The starting design was an antibody Fv modelled against shikimate kinase from Bacteroidota. It sat on a largely helical patch of the enzyme, with the heavy chain (HC) supplying most of the interface and the light chain (LC) adding to it. All structures were computed rather than measured, so every effect on binding described here is a prediction.

Target sequence: MRIYLVGFMGCGKSFSGRNLSRKLGFGFSDLDVLFENRYRVNIQEFFRKYGEATFRVVEQQILYETESFHKVVISTGGGTPCYADNMDWMNQHGISIYLKMSPSSLYHRLSHSRKPRPLIKDYEPEALRQFIRERLAIREPYYNKASLIVPGENLNLNQLTETLTGIIEPSTFPE

Starting design: VH: QVQLQESGPGLVKPSETLSLTCSISGVSIRPVIYSWIRQSPGKGLEWIGYISYFGSTEYNPSLKSRLTISVDTSKNQFSLKITSVTAADTAVYYCASLYIINLEQEEYWGQGTPVTVSS VL: EIVLTQSPATLSVSPGGRASLSCRASQSIEDNLSWYQQKPGQAPRLVIYGATYLATDISPRFSGSRSGTDFNLTISRMQSGDFAVYFCQQNYGLPFTFGQGTKLEIK

Predicted structure:
Amino acid sequence: MRIYLVGFMGCGKSFSGRNLSRKLGFGFSDLDVLFENRYRVNIQEFFRKYGEATFRVVEQQILYETESFHKVVISTGGGTPCYADNMDWMNQHGISIYLKMSPSSLYHRLSHSRKPRPLIKDYEPEALRQFIRERLAIREPYYNKASLIVPGENLNLNQLTETLTGIIEPSTFPE
Amino acid sequence: QVQLQESGPGLVKPSETLSLTCSISGVSIRPVIYSWIRQSPGKGLEWIGYISYFGSTEYNPSLKSRLTISVDTSKNQFSLKITSVTAADTAVYYCASLYIINLEQEEYWGQGTPVTVSS
Amino acid sequence: EIVLTQSPATLSVSPGGRASLSCRASQSIEDNLSWYQQKPGQAPRLVIYGATYLATDISPRFSGSRSGTDFNLTISRMQSGDFAVYFCQQNYGLPFTFGQGTKLEIK
């Protein structure tokens, strides 16, 4: 069983993903880390050198390789669900969960984040707010294809774990 | 030595389907992207579309409704179909493959095959 | 779609000379521009990618540069094999587009 976390940058996919994996007794993987380990380069540098179209094709390859993973929570990039049929693929090969957050909540998290993100580097505060609104409006139709949609601001891990336990066969979980 | 070779009919009647195949030899690794490009005297170089080795496609919107690109990884081949062709589809058609090897972009093109749309 | 405008249409350079070809994008494309060389009867050949990166087996006499939406291809110490048509191509946004070409001919 694979669980794919989707959502806008800053929605807490890695933090929530690690916590969810602990509650389920699953492993945790981050698609961005898998990518950067494979190519020995950060994603910002890859975009600059090869372009976004090439990045999305290679990212899809890394996504599809996760099919061999078992009992794992996988954090995806913010744009991963929006390329090709990646959302449909994730729904066919596991359970996808959209960590939904308001633009206001995303702004507050991104403005206080130390994680480098090439798309928003050097934005002024109002430019960042506008970027979030516009980009989320384009991307959210893809995120809404997720198997489950849960609030990222006040994620109830106990309730999410109970919901997932009802979907996943009991023999998958440790006693 | 990576080699690409286009093949298919050089003459196609209007309203029929243009169908080309590109065969790749001389390499053991898979490309990132398999592409089709065409070149005409009046319009220059035009990107047609690409397919990833997993089958994900991106098409030029000007051709999208008539266009199919597919890949057969077992034969190391990829194909192009354009339906309902007109004289405007007369061009030299190129296939190309893109690789990233040791963090360098490598790109190989076929020699090109002329296709004429005429009754 | 993103329009690439090349200038000049034709450039005459003496052997051993230096050529500079221009490509201007209709909007920001960051560094996502490639340069191709095409000799008569041949397919295009990649020379520069990512605005400044030299393609495999291309002489370091070729170099690329960017200033905003303006891109240049420079060829030092022109040799007989460098006289060809050069195209720029952007891979920033779909559909990918090419410039109309610059013919580099012997003076």
């Amino acid at each position: 069983m694979r669980i794919y976390l989707v959502g806008f940058m800053g929605c807490g996919k890695s933090f929530s993903g690690r916590n969810l994996s602990r509650k389920l007794g699953f492993g945790f993987s981050d698609l961005d880390v898998l990518f950067e380990n494979r190519y020995r380069v950060n994603i910002q540098e890859f975009f600059r050198k090869y372009g976004e179209a090439t990045f999305r094709v290679v990212e899809q390859q890394i996504l599809y390789e996760t099919e061999s993973f078992h009992k794992v929570v996988i954090s995806t990039g913010g744009g991963t669900p929006c390329y090709a049929d990646n959302m449909d693929w994730m729904n066919q090969h596991g359970i996808s969960i959209y960590l939904k957050m308001s633009p206001s909540s995303l702004y507050h998290r991104l403005s206080h984040s130390r994680k480098p993100r090439p798309l928003i580097k050097d934005y002024e505060p109002e430019a960042l707010r506008q970027f979030i609104r516009e980009r989320l409006a384009i991307r959210e139709p893809y995120y809404n294809k997720a198997s489950l949609i849960v609030p990222g601001e006040n994620l109830n891990l106990n309730q999410l774990t109970e919901t997932l336990t009802g979907i996943i066969e009991p023999s998958t979980f440790p006693e | 030595q990576v080699q690409l070779q286009e093949s298919g009919p050089g003459l196609v009647k209007p309203s029929e389907t243009l169908s080309l195949t590109c065969s790749i030899s001389g390499v053991s690794i898979r490309p990132v992207i398999y592409s089709w490009i065409r070149q005409s005297p009046g319009k220059g170089l035009e990107w047609i579309g690409y397919i990833s080795y997993f089958g994900s496609t991106e098409y030029n919107p000007s051709l999208k409704s008539r266009l199919t690109i597919s890949v057969d990884t077992s034969k190391n081949q990829f194909s192009l179909k354009i339906t309902s062709v007109t004289a405007a589809d007369t061009a030299v058609y190129y296939c190309a493959s893109l690789y990233i090897i040791n963090l360098e972009q490598e790109e190989y093109w076929g020699q090109g095959t002329p296709v004429t749309v005429s009754s | 779609e993103i329009v690439l405008t090349q200038s000049p249409a034709t450039l005459s350079v003496s052997p051993g000379g230096r050529a500079s070809l221009s490509c201007r994008a209709s909007q920001s494309i960051e560094d996502n521009l490639s340069w191709y060389q095409q000799k008569p009867g041949q397919a295009p050949r990649l020379v520069i990618y990512g605005a400044t990166y030299l393609a495999t087996d291309i002489s370091p006499r070729f170099s690329g540069s960017r200033s905003g939406t303006d891109f240049n291809l420079t060829i030092s110490r022109m040799q007989s094999g460098d006289f060809a048509v050069y195209f720029c191509q952007q891979n920033y946004g779909l559909p990918f587009t090419f410039g109309q070409g610059t013919k580099l001919e012997i003076k």

Residues are numbered sequentially along each chain, not by an antibody scheme. HC Ile33 and HC Tyr50 rested against target Val57, and HC Val32 against target Val58. Further along that helix, HC Tyr53 met target Gln61, HC Phe54 covered target Gln61 and Tyr64, and HC Ser56 hydrogen-bonded to target Gln60. From CDR-H3, HC Ile100 reached target Phe46 and HC Gln105 reached target Tyr50, while LC Tyr49 lay against target Lys49 and LC Phe96 against target Ala53.

The first trial combined HC Phe54Tyr and HC Ser56Tyr in CDR-H2 with LC Asn91Glu in CDR-L3, and was predicted to weaken binding greatly. No reliable pose emerged. A large ring had replaced the serine that bonded to target Gln60, and a charge had entered near target Tyr50 and Gly51, but the individual effects could not be separated.

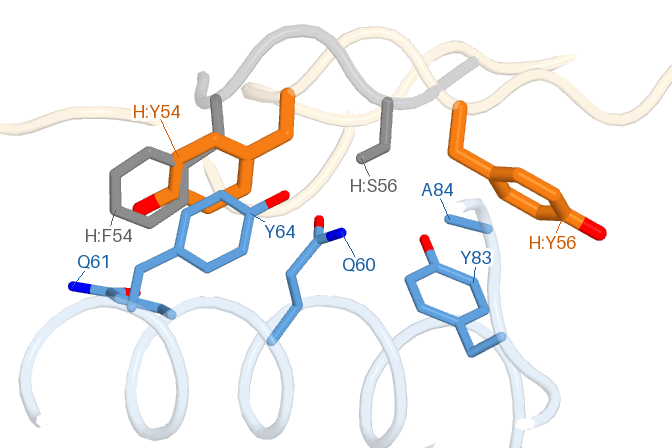
HC Phe54Tyr and HC Ser56Tyr near target Gln60, Gln61 and Tyr64, with old side chains gray, new ones orange and target residues blue. In every panel, a dashed line is a polar contact in that particular model; the description keeps to bonds found in a majority of the models.

Pairing HC Ser56Asp with LC Asp31Val in CDR-L1 also gave a much poorer predicted binder, whose placement was uncertain. Aspartate cannot ordinarily donate a side-chain hydrogen bond as serine can, which may have mattered at target Gln60, and valine removed a negative charge near target Arg48.

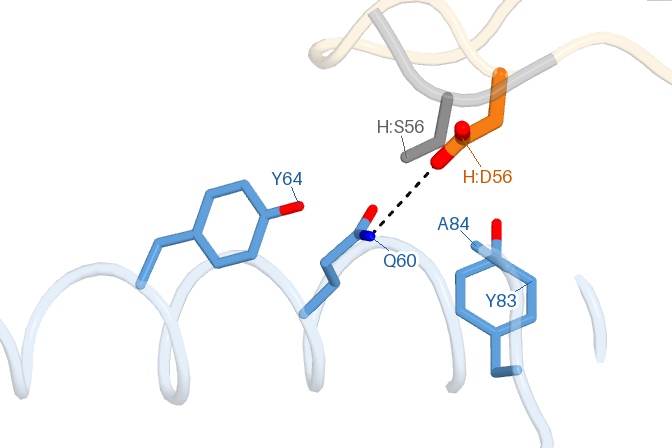
HC Ser56Asp beside target Gln60, Tyr64 and Tyr83.

LC Gly93Glu, in CDR-L3, was predicted to be neutral. Neither residue kept in contact with the target, which probably explains why the charge was tolerated. Elsewhere, HC Gln105 gained a backbone hydrogen bond to target Tyr50 and LC Leu46 met target Lys49, with no net benefit. The substitution was not retained.

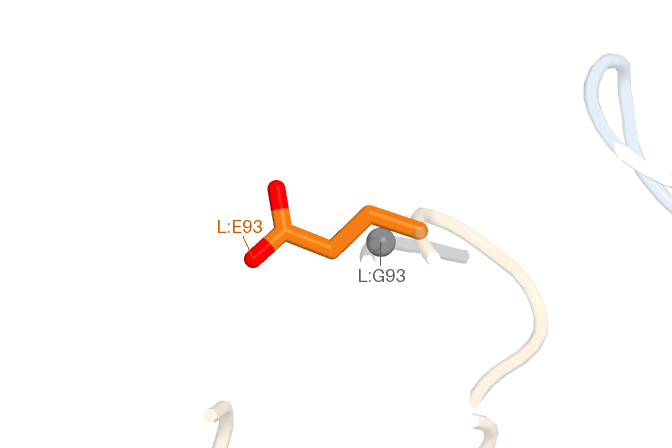
LC Gly93Glu, with no target residue near enough to be drawn.

With LC Asn32Leu in CDR-L1, the modelled interaction stayed about as strong. The asparagine had only grazed target Phe47, Arg48 and Gly51, whereas leucine settled against target Tyr50 and Gly51. The binder shifted, however: HC Tyr50 moved from target Val57 to Ala53, and HC Tyr53 left target Gln61. Gains and losses apparently cancelled, and the starting design was kept.

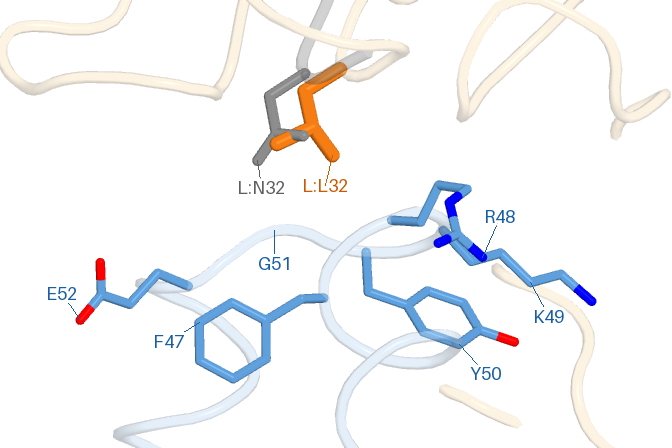
LC Asn32Leu beside target Arg48, Tyr50 and Gly51.

The combination of HC Phe54Leu, HC Gln105Phe and LC Phe96Val ranked far lower. It removed the aromatic rings facing target Gln61, Tyr64 and Ala53 and introduced another beside target Tyr50. The fit may have suffered at any of these sites, but without a dependable pose the cause remained open.

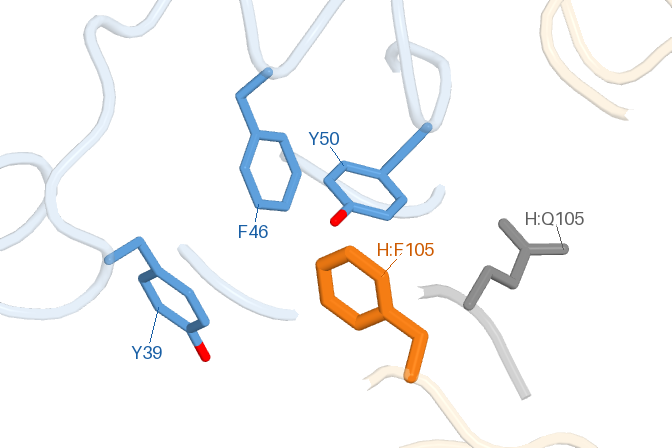
HC Gln105Phe, overlaid on the earlier pose, near target Tyr39, Phe46 and Tyr50.

HC Ile33Gly, HC Tyr50Arg and HC Ile100Val, spread over the heavy-chain CDRs, were together predicted to be strongly deleterious. The variant could not be placed with confidence. Glycine removed a side chain that had covered target Val57, arginine brought charge to the same nonpolar spot, and valine shortened the reach toward target Phe46. Lost hydrophobic packing was therefore a plausible explanation.

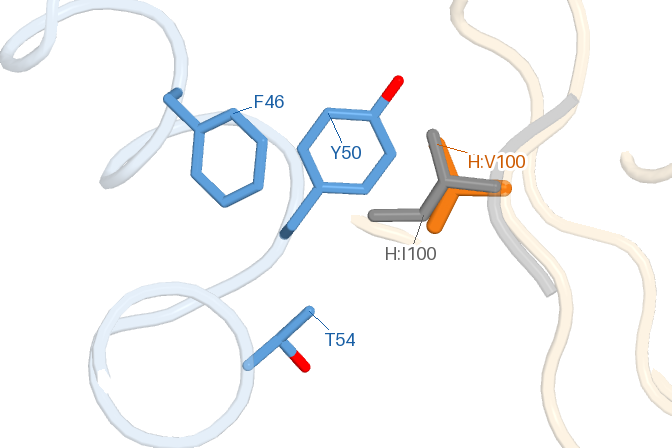
HC Ile100Val, overlaid on the earlier pose, near target Phe46, Tyr50 and Thr54.

HC Leu98Met, in CDR-H3, was predicted to strengthen binding. Leucine had made no lasting contact, whereas methionine lay against target Thr54. Its longer, unbranched side chain probably spanned a gap that leucine could not. Although HC Tyr53 lost its contact with target Gln61, this variant became the best design so far.

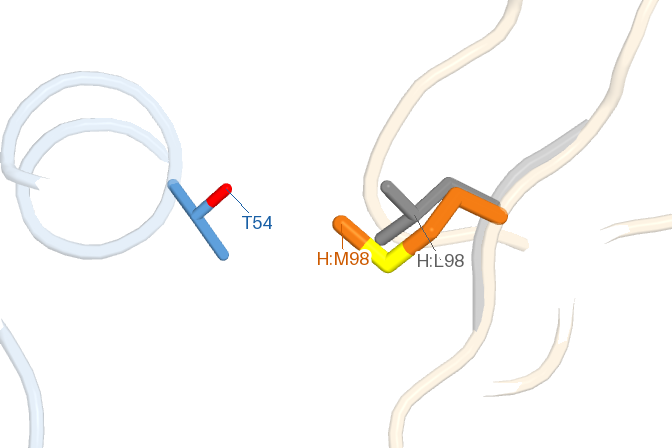
HC Leu98Met beside target Thr54.

Adding HC Leu103Asp in CDR-H3 and LC Tyr53Thr in CDR-L2 produced a better predicted binder, and both were carried forward. HC Leu103 had leaned on target Tyr39 and used its backbone to hydrogen-bond to target Lys49 and Tyr50. The aspartate formed a salt bridge with target Lys49, engaged target Tyr50 through both side chain and backbone, lay against target Val41 and Lys49, and made a main-chain hydrogen bond with target Tyr39.

LC Thr53 kept the tyrosine's hydrogen bond to target Arg48 but gave up its contact with target Lys49, while the backbone of LC Gly50 gained a bond to target Arg48. A carboxylate suits a site offering a lysine amine and a tyrosine hydroxyl, although this trial did not isolate its contribution.

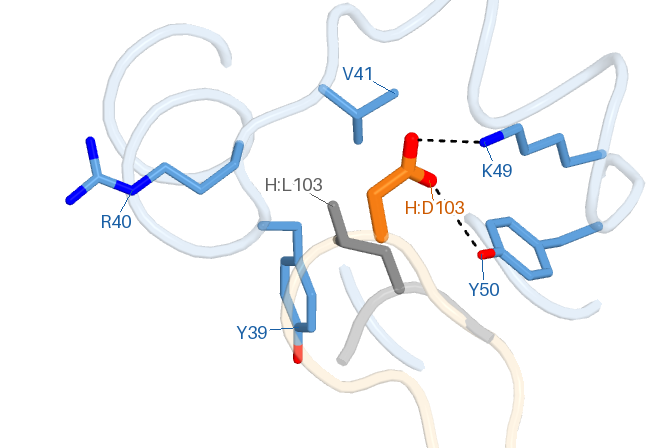
HC Leu103Asp among target Tyr39, Val41, Lys49 and Tyr50.

The framework substitution LC Tyr49Arg made the modelled interaction much weaker. The tyrosine had lain across target Lys49 and Tyr50. Arginine hydrogen-bonded to target Tyr50 but placed a positive charge close to target Lys49, and the bond from LC Gly50 to target Arg48 disappeared. Repulsion and the loss of the ring probably outweighed the new polar contacts.

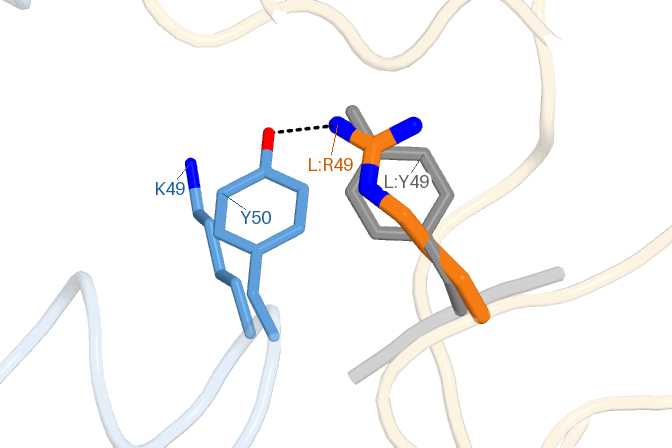
LC Tyr49Arg facing target Lys49 and Tyr50.

HC Pro31Phe, in CDR-H1, ranked far below the best design so far. Neither residue touched the target consistently, so direct contacts did not explain the result. The binder moved, however, and despite some new contacts, HC Ile100 lost target Tyr50 and HC Asp103 lost target Tyr39 and Val41. Proline may have held its loop in a shape that supported the earlier orientation.

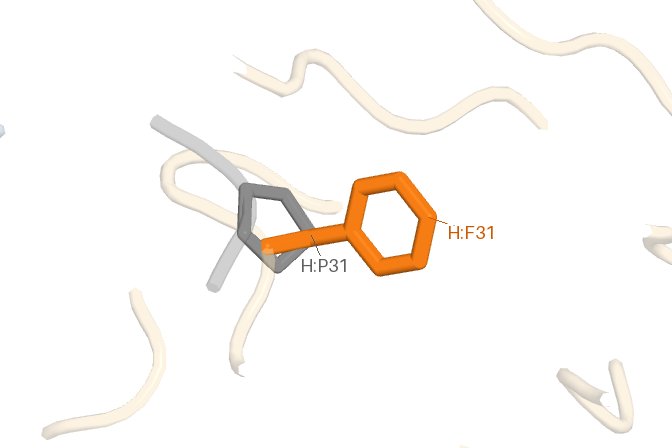
HC Pro31Phe, with the old binder overlaid on the new pose and no target residue close enough to draw.

LC Tyr49Thr was predicted to weaken binding. The short threonine scarcely reached target Lys49 and Tyr50, and HC Asp103 lost both its packing against that lysine and its side-chain hydrogen bond to that tyrosine. Taken with the arginine variant, this suggested that the ring itself was useful and that positive charge imposed a further penalty.

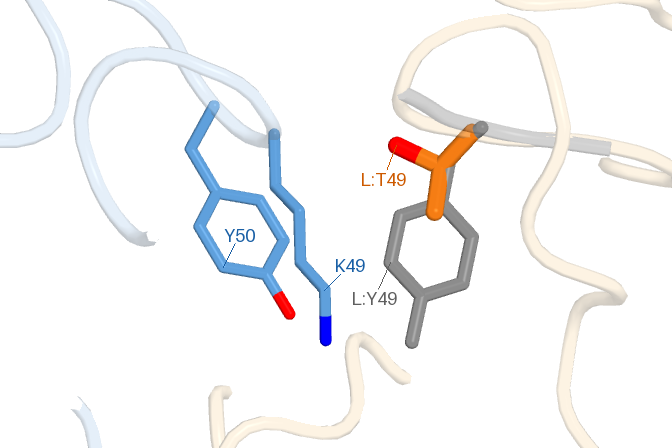
LC Tyr49Thr facing target Lys49 and Tyr50.

HC Asp103Glu gave a poorer predicted binder. Glutamate rested on target Arg40 and made backbone hydrogen bonds to target Lys49 and Tyr50, but the salt bridge, the side-chain bond to target Tyr50 and the contacts with target Tyr39 and Val41 were gone. Charge alone was evidently insufficient, as the extra methylene seemed to carry the carboxylate away from its partners.

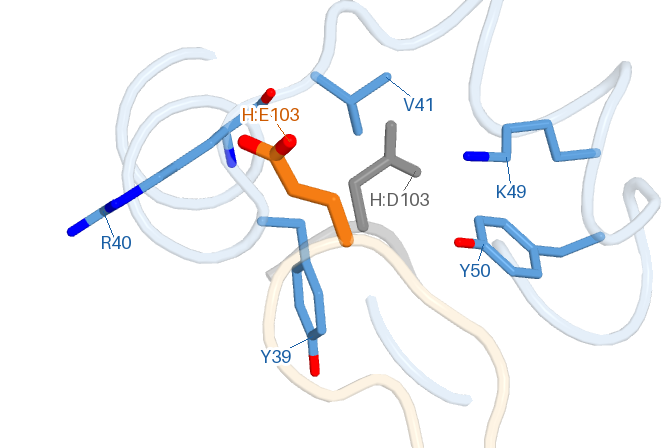
HC Asp103Glu near target Tyr39, Arg40, Lys49 and Tyr50.

When HC Phe54Tyr and HC Ile100Thr accompanied HC Asp103Glu, the design ranked far lower. In a shifted pose, HC Tyr54 kept target Gln61 but lost Tyr64, and HC Glu103 had no stable partner. HC Thr100 only brushed target Tyr39, Phe46 and Tyr50, the aromatic cluster in which isoleucine had nestled, and LC Asp31 lost its salt bridge to target Arg48. A small polar residue probably suited that cluster poorly, though its share of the loss was unknown.

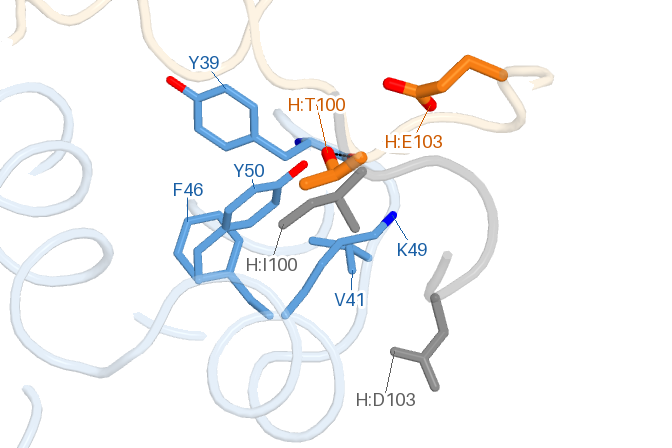
HC Asp103Glu and HC Ile100Thr near target Tyr39, Phe46, Lys49 and Tyr50, with the old binder overlaid on the new pose.

On its own, HC Val32Thr in CDR-H1 was predicted to be highly deleterious. Valine had sat against target Val58, and the variant yielded no trustworthy pose. Because threonine has nearly the same shape, with a hydroxyl in place of a methyl, the likely cost was polarity at a hydrophobic contact.

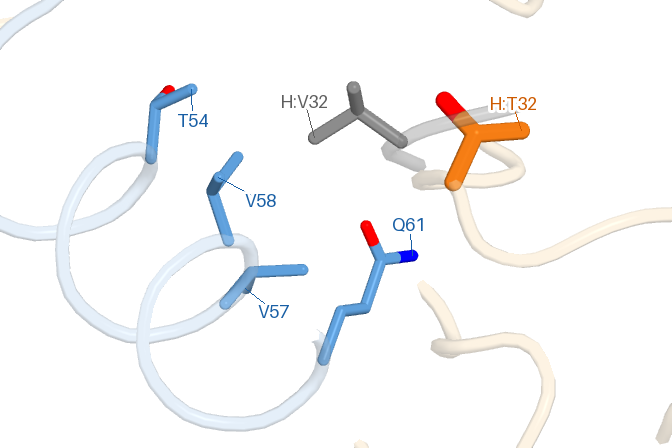
HC Val32Thr, overlaid on the earlier pose, near target Thr54, Val57 and Val58.

HC Ser56Pro together with LC Gly50Leu in CDR-L2 was predicted to weaken binding sharply, and left the pose unresolved. The original residues had hydrogen-bonded to target Gln60 and Arg48, respectively. Proline lacks a polar side chain, and either introducing proline or replacing glycine restricts the backbone, so either loop could have been distorted.

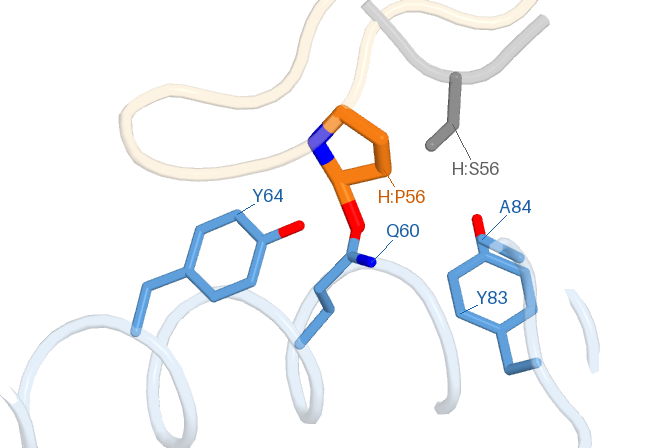
HC Ser56Pro beside target Gln60, Tyr64 and Tyr83.

With HC Ser52Thr and HC Ser56Asn in CDR-H2, plus LC Asn91Met, the modelled interaction became stronger, and all three were retained. HC Thr52 pressed against target Val57, which serine had only skimmed, plausibly through its added methyl group. HC Asn56 preserved the hydrogen bond to target Gln60. LC Met91 gave up a bond to the backbone of target Tyr50 and made only marginal contact.

Elsewhere, LC Glu30 came to lie against target Arg48, and LC Asp31 and LC Asn32 formed main-chain hydrogen bonds with it. LC Asn32 lost its side-chain bonds to target Phe47 and Arg48, and HC Asp103 its packing against target Lys49. The gain could not be assigned to any single substitution.

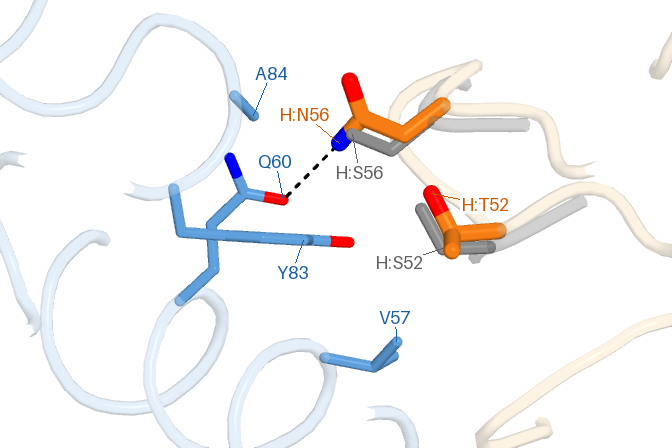
HC Ser56Asn and HC Ser52Thr near target Val57, Gln60 and Tyr83.

HC Asn56Leu, HC Ile100Val and LC Phe96Leu together yielded a much poorer predicted binder. HC Leu56 traded the hydrogen bond for packing along target Gln60, Gln61 and Tyr64. HC Val100 gained target Val41 but lost Tyr50, and LC Leu96, like the phenylalanine before it, remained peripheral. As the binder shifted, HC Val32, HC Ile33 and HC Thr52 all left target Val57, a loss that the arrival of HC Tyr50 there apparently did not offset.

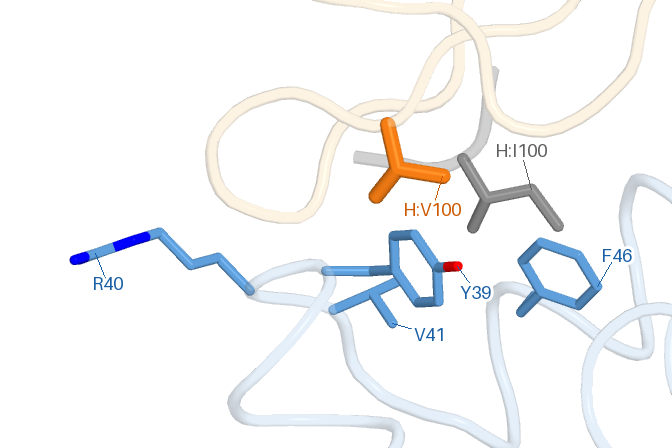
HC Ile100Val near target Tyr39, Val41 and Phe46, with the old binder overlaid on the new pose.

The best design overall thus carried HC Ser52Thr, HC Ser56Asn, HC Leu98Met, HC Leu103Asp, LC Tyr53Thr and LC Asn91Met. It ranked far higher than the starting design, and its interface was predicted with confidence.

Final design: VH: QVQLQESGPGLVKPSETLSLTCSISGVSIRPVIYSWIRQSPGKGLEWIGYITYFGNTEYNPSLKSRLTISVDTSKNQFSLKITSVTAADTAVYYCASMYIINDEQEEYWGQGTPVTVSS VL: EIVLTQSPATLSVSPGGRASLSCRASQSIEDNLSWYQQKPGQAPRLVIYGATTLATDISPRFSGSRSGTDFNLTISRMQSGDFAVYFCQQMYGLPFTFGQGTKLEIK

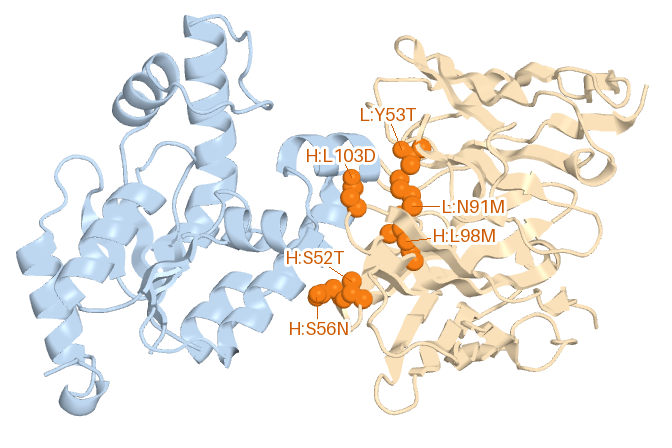
The whole final complex, with the target pale blue, the binder pale orange and side chains that differ from the start shown as orange spheres.

Against this target, the predictions favored hydrophobic packing flanked by well-placed polar groups. Target Val57 and Val58 were best served by the compact, branched HC Val32, HC Ile33 and HC Thr52, and the cluster of target Tyr39, Phe46 and Tyr50 by HC Ile100. The higher-ranking designs kept HC Phe54 over target Gln61 and Tyr64, and a small, neutral hydrogen-bonding residue at HC 56 for target Gln60, although HC 33, 52, 54, 56 and 100 were varied only in combinations. Methionine was preferred to leucine at HC 98, even though its contact with target Thr54 was not prominent in the final model.

Around the target's basic residues, the predictions favored the short carboxylate of HC Asp103 and the aromatic ring of LC Tyr49 at target Lys49 and Tyr50, with LC Glu30, LC Asp31 and LC Asn32 engaging target Arg48. They disfavored a positive or small residue at LC 49, a longer acid at HC 103, added polarity at HC 32, and a bulky aromatic in place of HC Pro31.